# Mutating a minibinder against a CheY-like receiver domain

The target is a CheY chemotaxis protein or CheY-like receiver domain from Thermoflavifilum.

Target sequence: MNAIAKYHLIMIVDDNYIDRYVAESCLKKLQVCEQVVSVESGQEALQYLQSHESSPESVPDIILLDIRMPGMDGFEFLDAFSKLSASIREHCEIVMLSSTIDPYDLDRIKQHEIVKRFLSKPFSKDAALSL

Starting minibinder, 71 residues: NNFKSEEEQYKEAKKFFREELKGEISEKELDKKIDDFLVALKKLQKAFNGDLSDKEVEDLAKSYLEQIRNQ

Here is the predicted structure of the unmutated complex.
């Protein structure tokens, strides 16, 4: 390997295990990051972030966040995320994922300055390289 | 080309999972797990324009097998 991965840690938050597996496989094959953490829900993602506040190497550089999840959806996650410590909020960049591009969702995403990008599912080689 | 066709890769993955998981889970559950893997593999082949090597497909299958056994 002739290049250092661009990111240290990327987190995938998605309730669909096939989509998590595909995204993780893409990131690893393209060596976009050194490590991947995947969780099934926004609640698990928040728990992970809170439990690692004092461990900078365990705080994700990018969070790939599904919009539509049961329980806590992606927007509810963003609201909770905004209340976390500055060390997490200022380090993590949020990339939202959706199966469809909805103008209403785009408007809501624009209100969250911490959201870096909005991408369509399924996660692909081009999406991975664009990070 | 040194790579097996997509259909040959699918047949080999199906055979692999059936042999490795024989008797470990029900046939109905096994069929579902195989179908799920094949959906994932199809998405990955599309993402990489069909250019997953035989070794990469084998590694994916082995990784998925480990997931099944660790549940």
């Amino acid at each position: 390997m002739n290049a250092i991965a661009k990111y240290h840690l990327i987190m995938i938050v998605d309730d669909n295990y096939i989509d998590r597996y595909v995204a993780e496989s893409c990131l690893k094959k393209l060596q976009v990051c050194e490590q991947v953490v995947s969780v099934e829900s926004g609640q698990e993602a928040l728990q992970y972030l809170q439990s690692h506040e004092s461990s900078p190497e365990s705080v994700p550089d990018i969070i790939l966040l599904d919009i539509r999840m049961p329980g806590m959806d992606g927007f509810e996650f963003l609201d909770a995320f905004s209340k976390l410590s500055a060390s997490i909020r200022e380090h993590c960049e949020i990339v939202m994922l959706s199966s469809t591009i909805d103008p209403y969702d785009l408007d809501r995403i624009k209100q969250h300055e911490i959201v870096k990008r909005f991408l369509s599912k399924p996660f692909s080689k081009d999406a991975a390289l664009s990070l | 080309n040194n790579f097996k066709s997509e259909e040959e890769q699918y047949k080999e993955a199906k055979k692999f999972f059936r042999e490795e998981l024989k008797g470990e889970i029900s046939e109905k559950e096994l069929d579902k797990k195989i179908d799920d893997f094949l959906v994932a593999l199809k998405k990955l082949q599309k993402a990489f324009n069909g250019d997953l090597s035989d070794k990469e497909v084998e590694d994916l299958a082995k990784s998925y097998l480990e997931q099944i056994r660790n549940q």

The site is mostly helical. From binder helix 2, D36 and V39 meet target I18, A40 lies against target Y21, and L44 covers target V22 and S25. Binder K43 forms a salt bridge with target D19, A47 touches target S124, and F48 sits among target C26, K29, L30 and K125.

The binder's loop residue L52 rests on target K29. From helix 3, E56 forms a salt bridge with that lysine, the L60 backbone hydrogen-bonds to target Y21, and Y64 leans on target Y17.

All structures and mutation effects here come from computational prediction, not measurement. Each mutant is built from and compared with the reference, the best design so far.

## V39T+L44E

Predicted affinity falls far below the reference. In helix 2, V39 and L44 originally cover target I18, V22 and S25, but the mutant cannot be placed reliably. Putting a hydroxyl and a charge against this largely nonpolar patch probably makes it costly to bury.

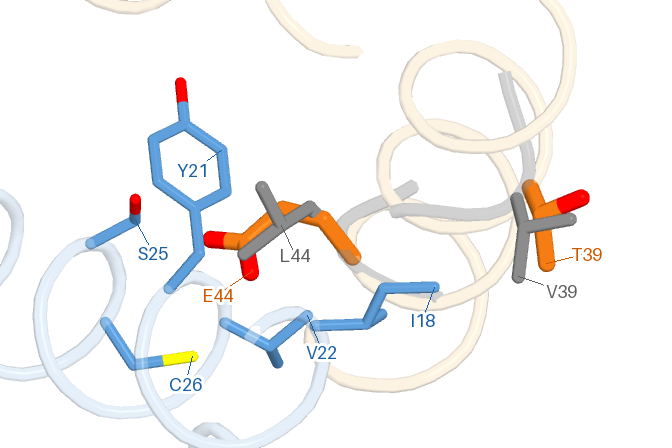
V39T+L44E overlaid on the reference pose near target I18, V22 and S25, with old side chains gray, new ones orange and target residues blue. Only one of the repeated predictions is pictured each time, with dashes for its possible hydrogen bonds; a bond that most other predictions lack is treated as absent in the text.

## K33R+Y64F

With the reference as baseline, this pair greatly raises predicted affinity. In helix 2, K33 has no steady partner, whereas R33 hydrogen-bonds to target Y17. In helix 3, F64 keeps the contact with target Y17 and adds Y21, which also gains a hydrogen bond from binder S63.

Arginine's reach and a less polar ring may both suit these tyrosines, though their contributions cannot be separated. Both mutations are carried forward.

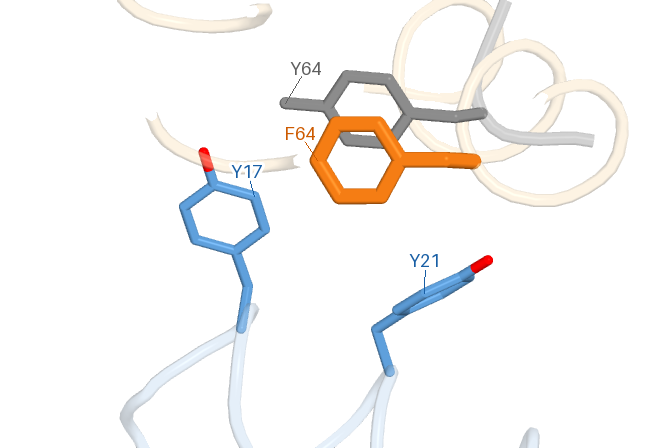
Y64F beside target Y17 and Y21.

## F48N+F64V

Predicted binding shows essentially no change, and the reference stays. Binder N48 gives up the ring's contacts with target C26 and L30, keeps K125 and hydrogen-bonds to K29. Binder V64 leaves both target tyrosines and only grazes I18.

The pose shifts, bringing binder K46 and A47 onto target P122. The new contacts may offset the loss of two aromatic rings.

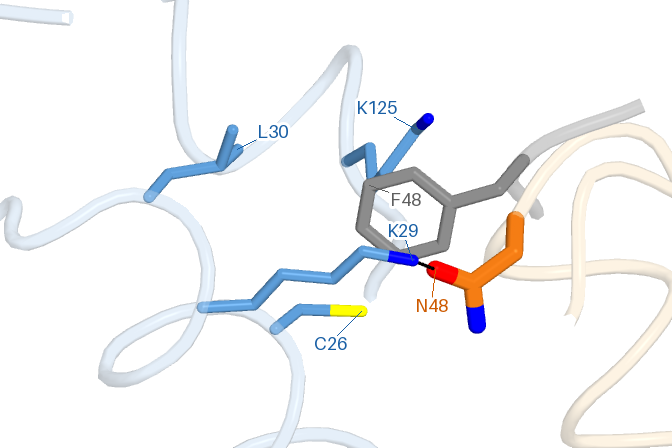
F48N among target C26, K29, L30 and K125.

## A47Y+Q71W

Modelled affinity declines from the reference. In helix 2, A47 touches only target S124, while Y47 spreads across C26, L30 and F123 through K125, hydrogen-bonding to the backbone of that last stretch. At the binder's end, W71 firms up a faint contact with target Y17.

Binder S63 loses its hydrogen bond to target Y21, but the contacts do not clearly explain the decline. A busier interface need not be a better one.

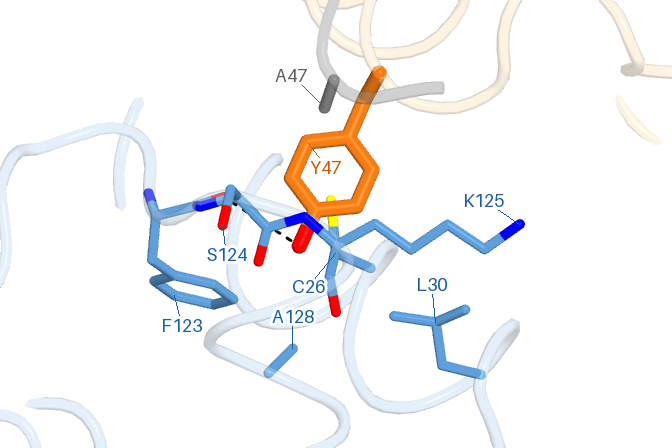
A47Y with target C26, L30, F123, S124 and K125.

## A40W+L60I

Against the reference, this mutant sharply lowers predicted affinity and has no dependable pose. Binder A40 and L60 both normally meet target Y21. Tryptophan may be too large for the space alanine occupies, although the branching of isoleucine could also disturb helix 3.

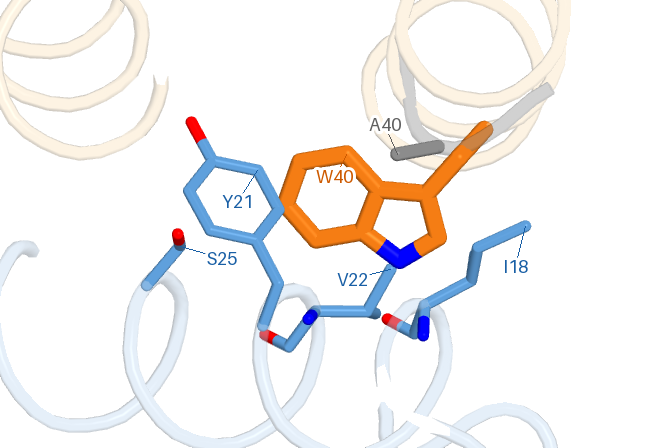
A40W overlaid on the reference pose, with target I18, Y21, V22 and S25.

## K43D+F64A

The computed change in binding is a large decrease, and the mutant's placement is uncertain. In the reference, binder K43 pairs with target D19, and F64 covers target Y17 and Y21. Aspartate would set like charges face to face, while alanine removes the ring, so either could contribute.

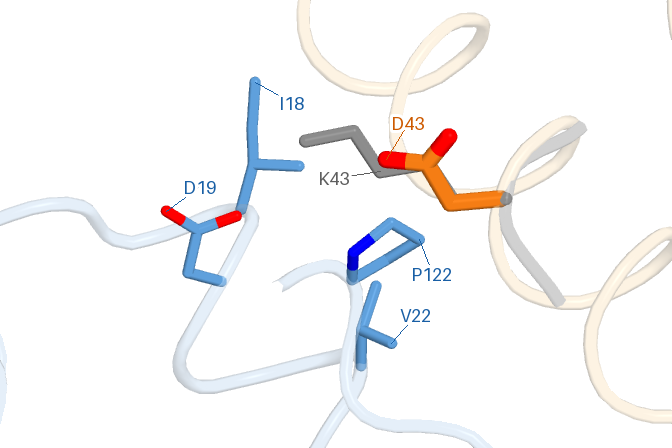
K43D with target I18, D19, V22 and P122.

## L60E+F64P

Expected affinity drops steeply from the reference. Binder E60 loses the backbone hydrogen bond to target Y21, and P64 holds neither target tyrosine. Helix 2 also loses its contacts with target V22 and the salt bridge to D19. Proline lacks the amide hydrogen a helix needs, so distortion of helix 3 is a plausible cause.

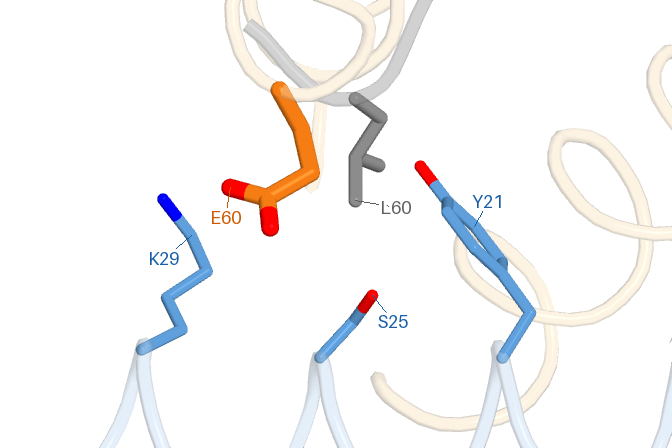
L60E near target Y21, S25 and K29.

## A40F+E56A

Relative to the reference, this pair greatly weakens predicted binding, leaving no trustworthy pose. E56A removes the charge that pairs with target K29, and A40F puts a ring where a methyl group meets target Y21. Crowding at binder position 40 is again a reasonable suspect.

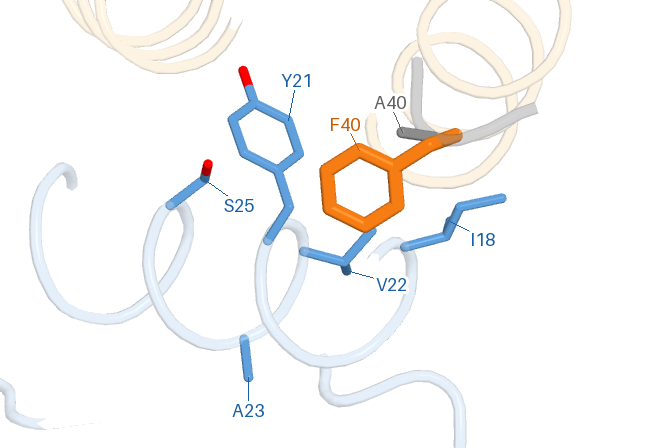
A40F overlaid on the reference pose, with target I18, Y21, V22 and S25.

## S63G+R69M

The predicted effect on binding is a decrease. Both positions lie in helix 3, but neither R69 nor M69 steadily contacts the target. Glycine removes the S63 hydrogen bond to target Y21 and tends to loosen helices, making S63G the likelier cause.

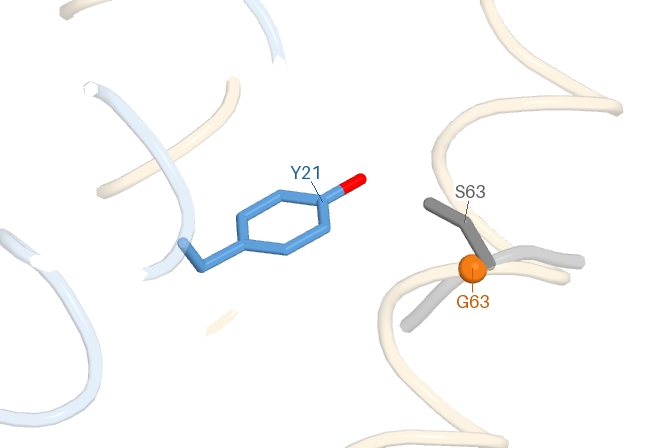
S63G beside target Y21.

## L52M+F64Q

Computed affinity falls below the reference. Binder M52 loses the loop's contact with target K29, and Q64 only brushes target Y17 and I18. The pose shifts, with binder D36 and V39 leaving target I18 and A40 moving onto it. A flexible amide may hold the original arrangement less well than a phenyl ring.

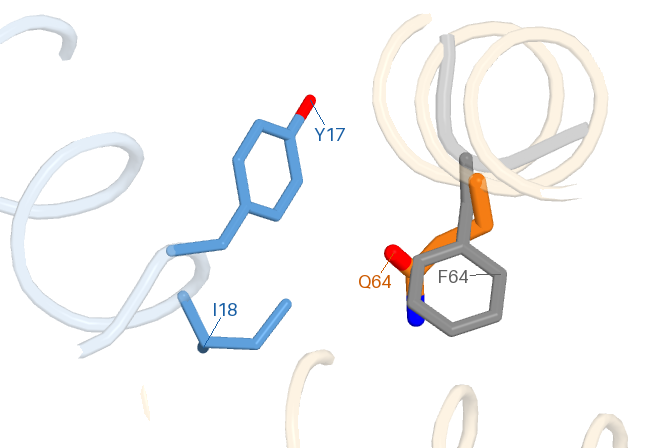
F64Q near target Y17 and I18, with the old binder overlaid on the new pose.

## L38M+Q67M

Compared with the reference, this mutant raises predicted affinity. In helix 3, Q67 touches target Y21 alone, whereas M67 reaches both Y17 and Y21. Methionine's flexible, sulfur-containing chain generally suits aromatic faces.

Position 38 in helix 2 has no steady target contact before or after, though an indirect effect is possible. Both mutations join the reference.

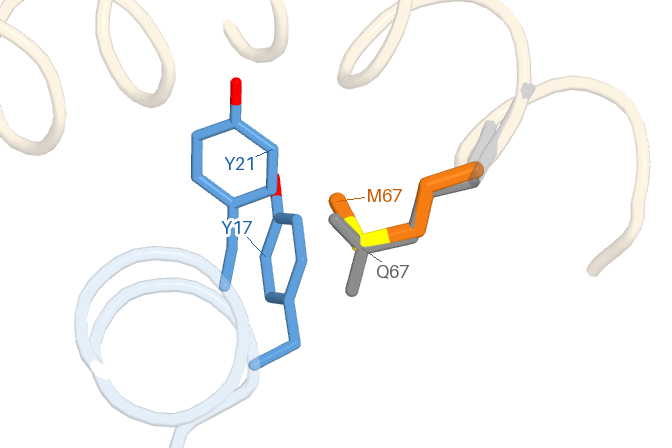
Q67M with target Y17 and Y21.

## E56A+L60I

The modelled change in binding is a decrease. Binder I60 preserves the backbone hydrogen bond to target Y21 and rests against that residue, while A56 loses the salt bridge to target K29. The missing charge pair is the simpler explanation.

Each mutation fares much worse alongside a bulky residue 40. That supports the crowding idea, although those mutants come from an earlier reference.

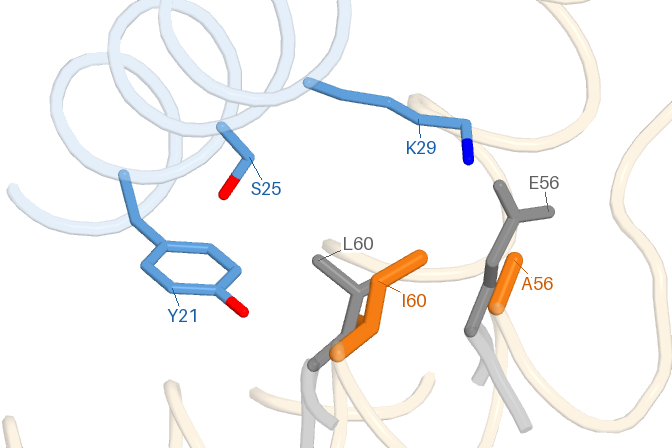
E56A+L60I with target Y21, S25 and K29.

## R33Q+E56K

Predicted affinity declines sharply from the reference. Binder Q33 loses the hydrogen bond to target Y17, and K56 replaces the salt bridge to target K29 with likely repulsion. The pose shifts, and binder D36 lets go of target Y17 and I18. Losing polar anchors at both ends of the site may explain the size of the drop.

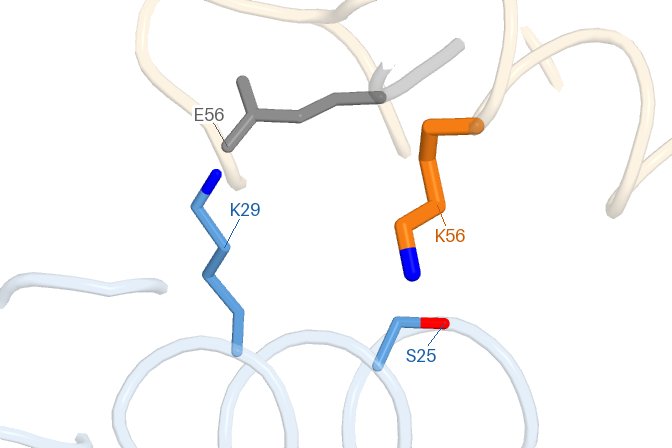
E56K near target S25 and K29.

## L52Q+M67A

This pair keeps expected affinity near baseline and is not carried forward. Binder Q52 loses contact with target K29, and A67 only skims the two target tyrosines. Binder Q71 now settles against target Y17, perhaps compensating. Neither L52 nor M67 appears indispensable.

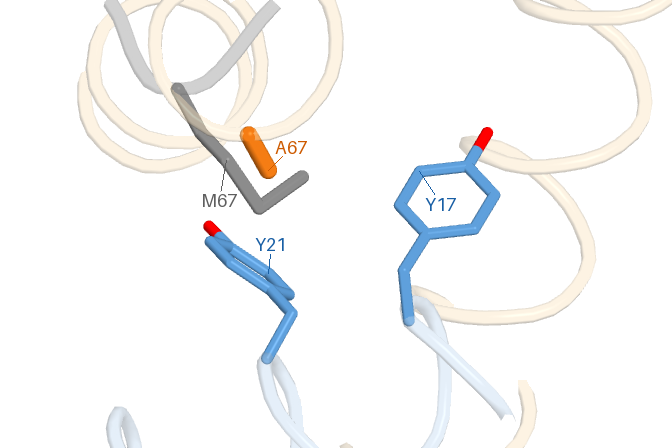
M67A beside target Y17 and Y21.

## R33I+A40F

The predicted result is a large decrease in binding. Binder I33 cannot make arginine's hydrogen bond to target Y17. Binder F40 touches target V22 as well as Y21, but the backbone hydrogen bond to Y21 passes from binder L60 to S63. The larger ring may alter how that tyrosine meets helix 3, compounding the loss at position 33.

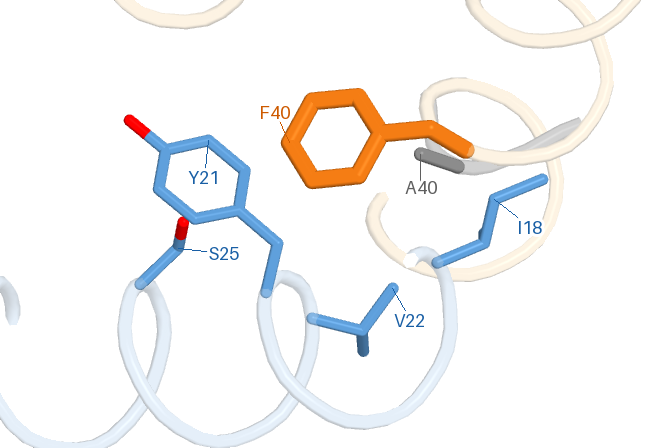
A40F among target I18, Y21, V22 and S25.

## L52E+F64W

Modelled affinity is lower than that of the reference. Despite its complementary charge, binder E52 loses leucine's contact with target K29. Binder W64 leaves the target tyrosines for I18, the pose shifts, and binder R33 and D36 lose their hydrogen bonds to target Y17. The larger ring apparently does not fit where phenylalanine sits.

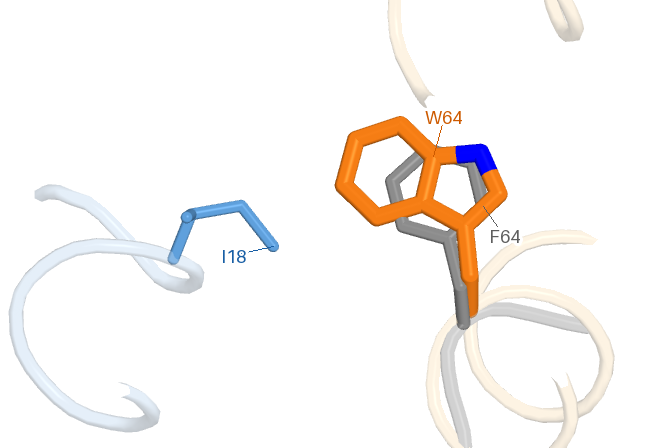
F64W near target I18, with the old binder overlaid on the new pose.

## K33R+L38M+Y64F+Q67M

The best design carries these four mutations, and its predicted binding is far better than that of the starting design, with a confidently modelled interface.

Final sequence: NNFKSEEEQYKEAKKFFREELKGEISEKELDKRIDDFMVALKKLQKAFNGDLSDKEVEDLAKSFLEMIRNQ

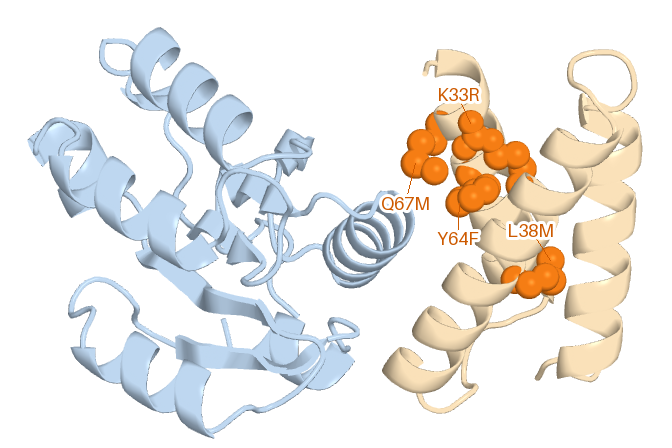
The final complex, with the target pale blue, the binder pale orange and side chains that differ from the start as orange spheres.

## What this target wants

The predictions favor a binder that surrounds target Y17 and Y21. Binder R33, D36, S63 and the L60 backbone supply hydrogen bonds, while F64 and M67 supply nonpolar surface. They also favor a small residue at binder position 40, hydrophobic residues at 39 and 44 over target I18 and V22, and complementary charges: K43 for target D19 and E56 for target K29.

They disfavor bulky rings at binder position 40, reversed charges at 43 or 56, acidic residues at 44 or 60, and glycine at 63 or proline at 64. Phenylalanine at 64 goes with the favored pose, although F48N+F64V reaches similar predicted affinity in a shifted one, and L52Q+M67A is also tolerated. Because every mutant changes two residues, each single-position preference remains an inference.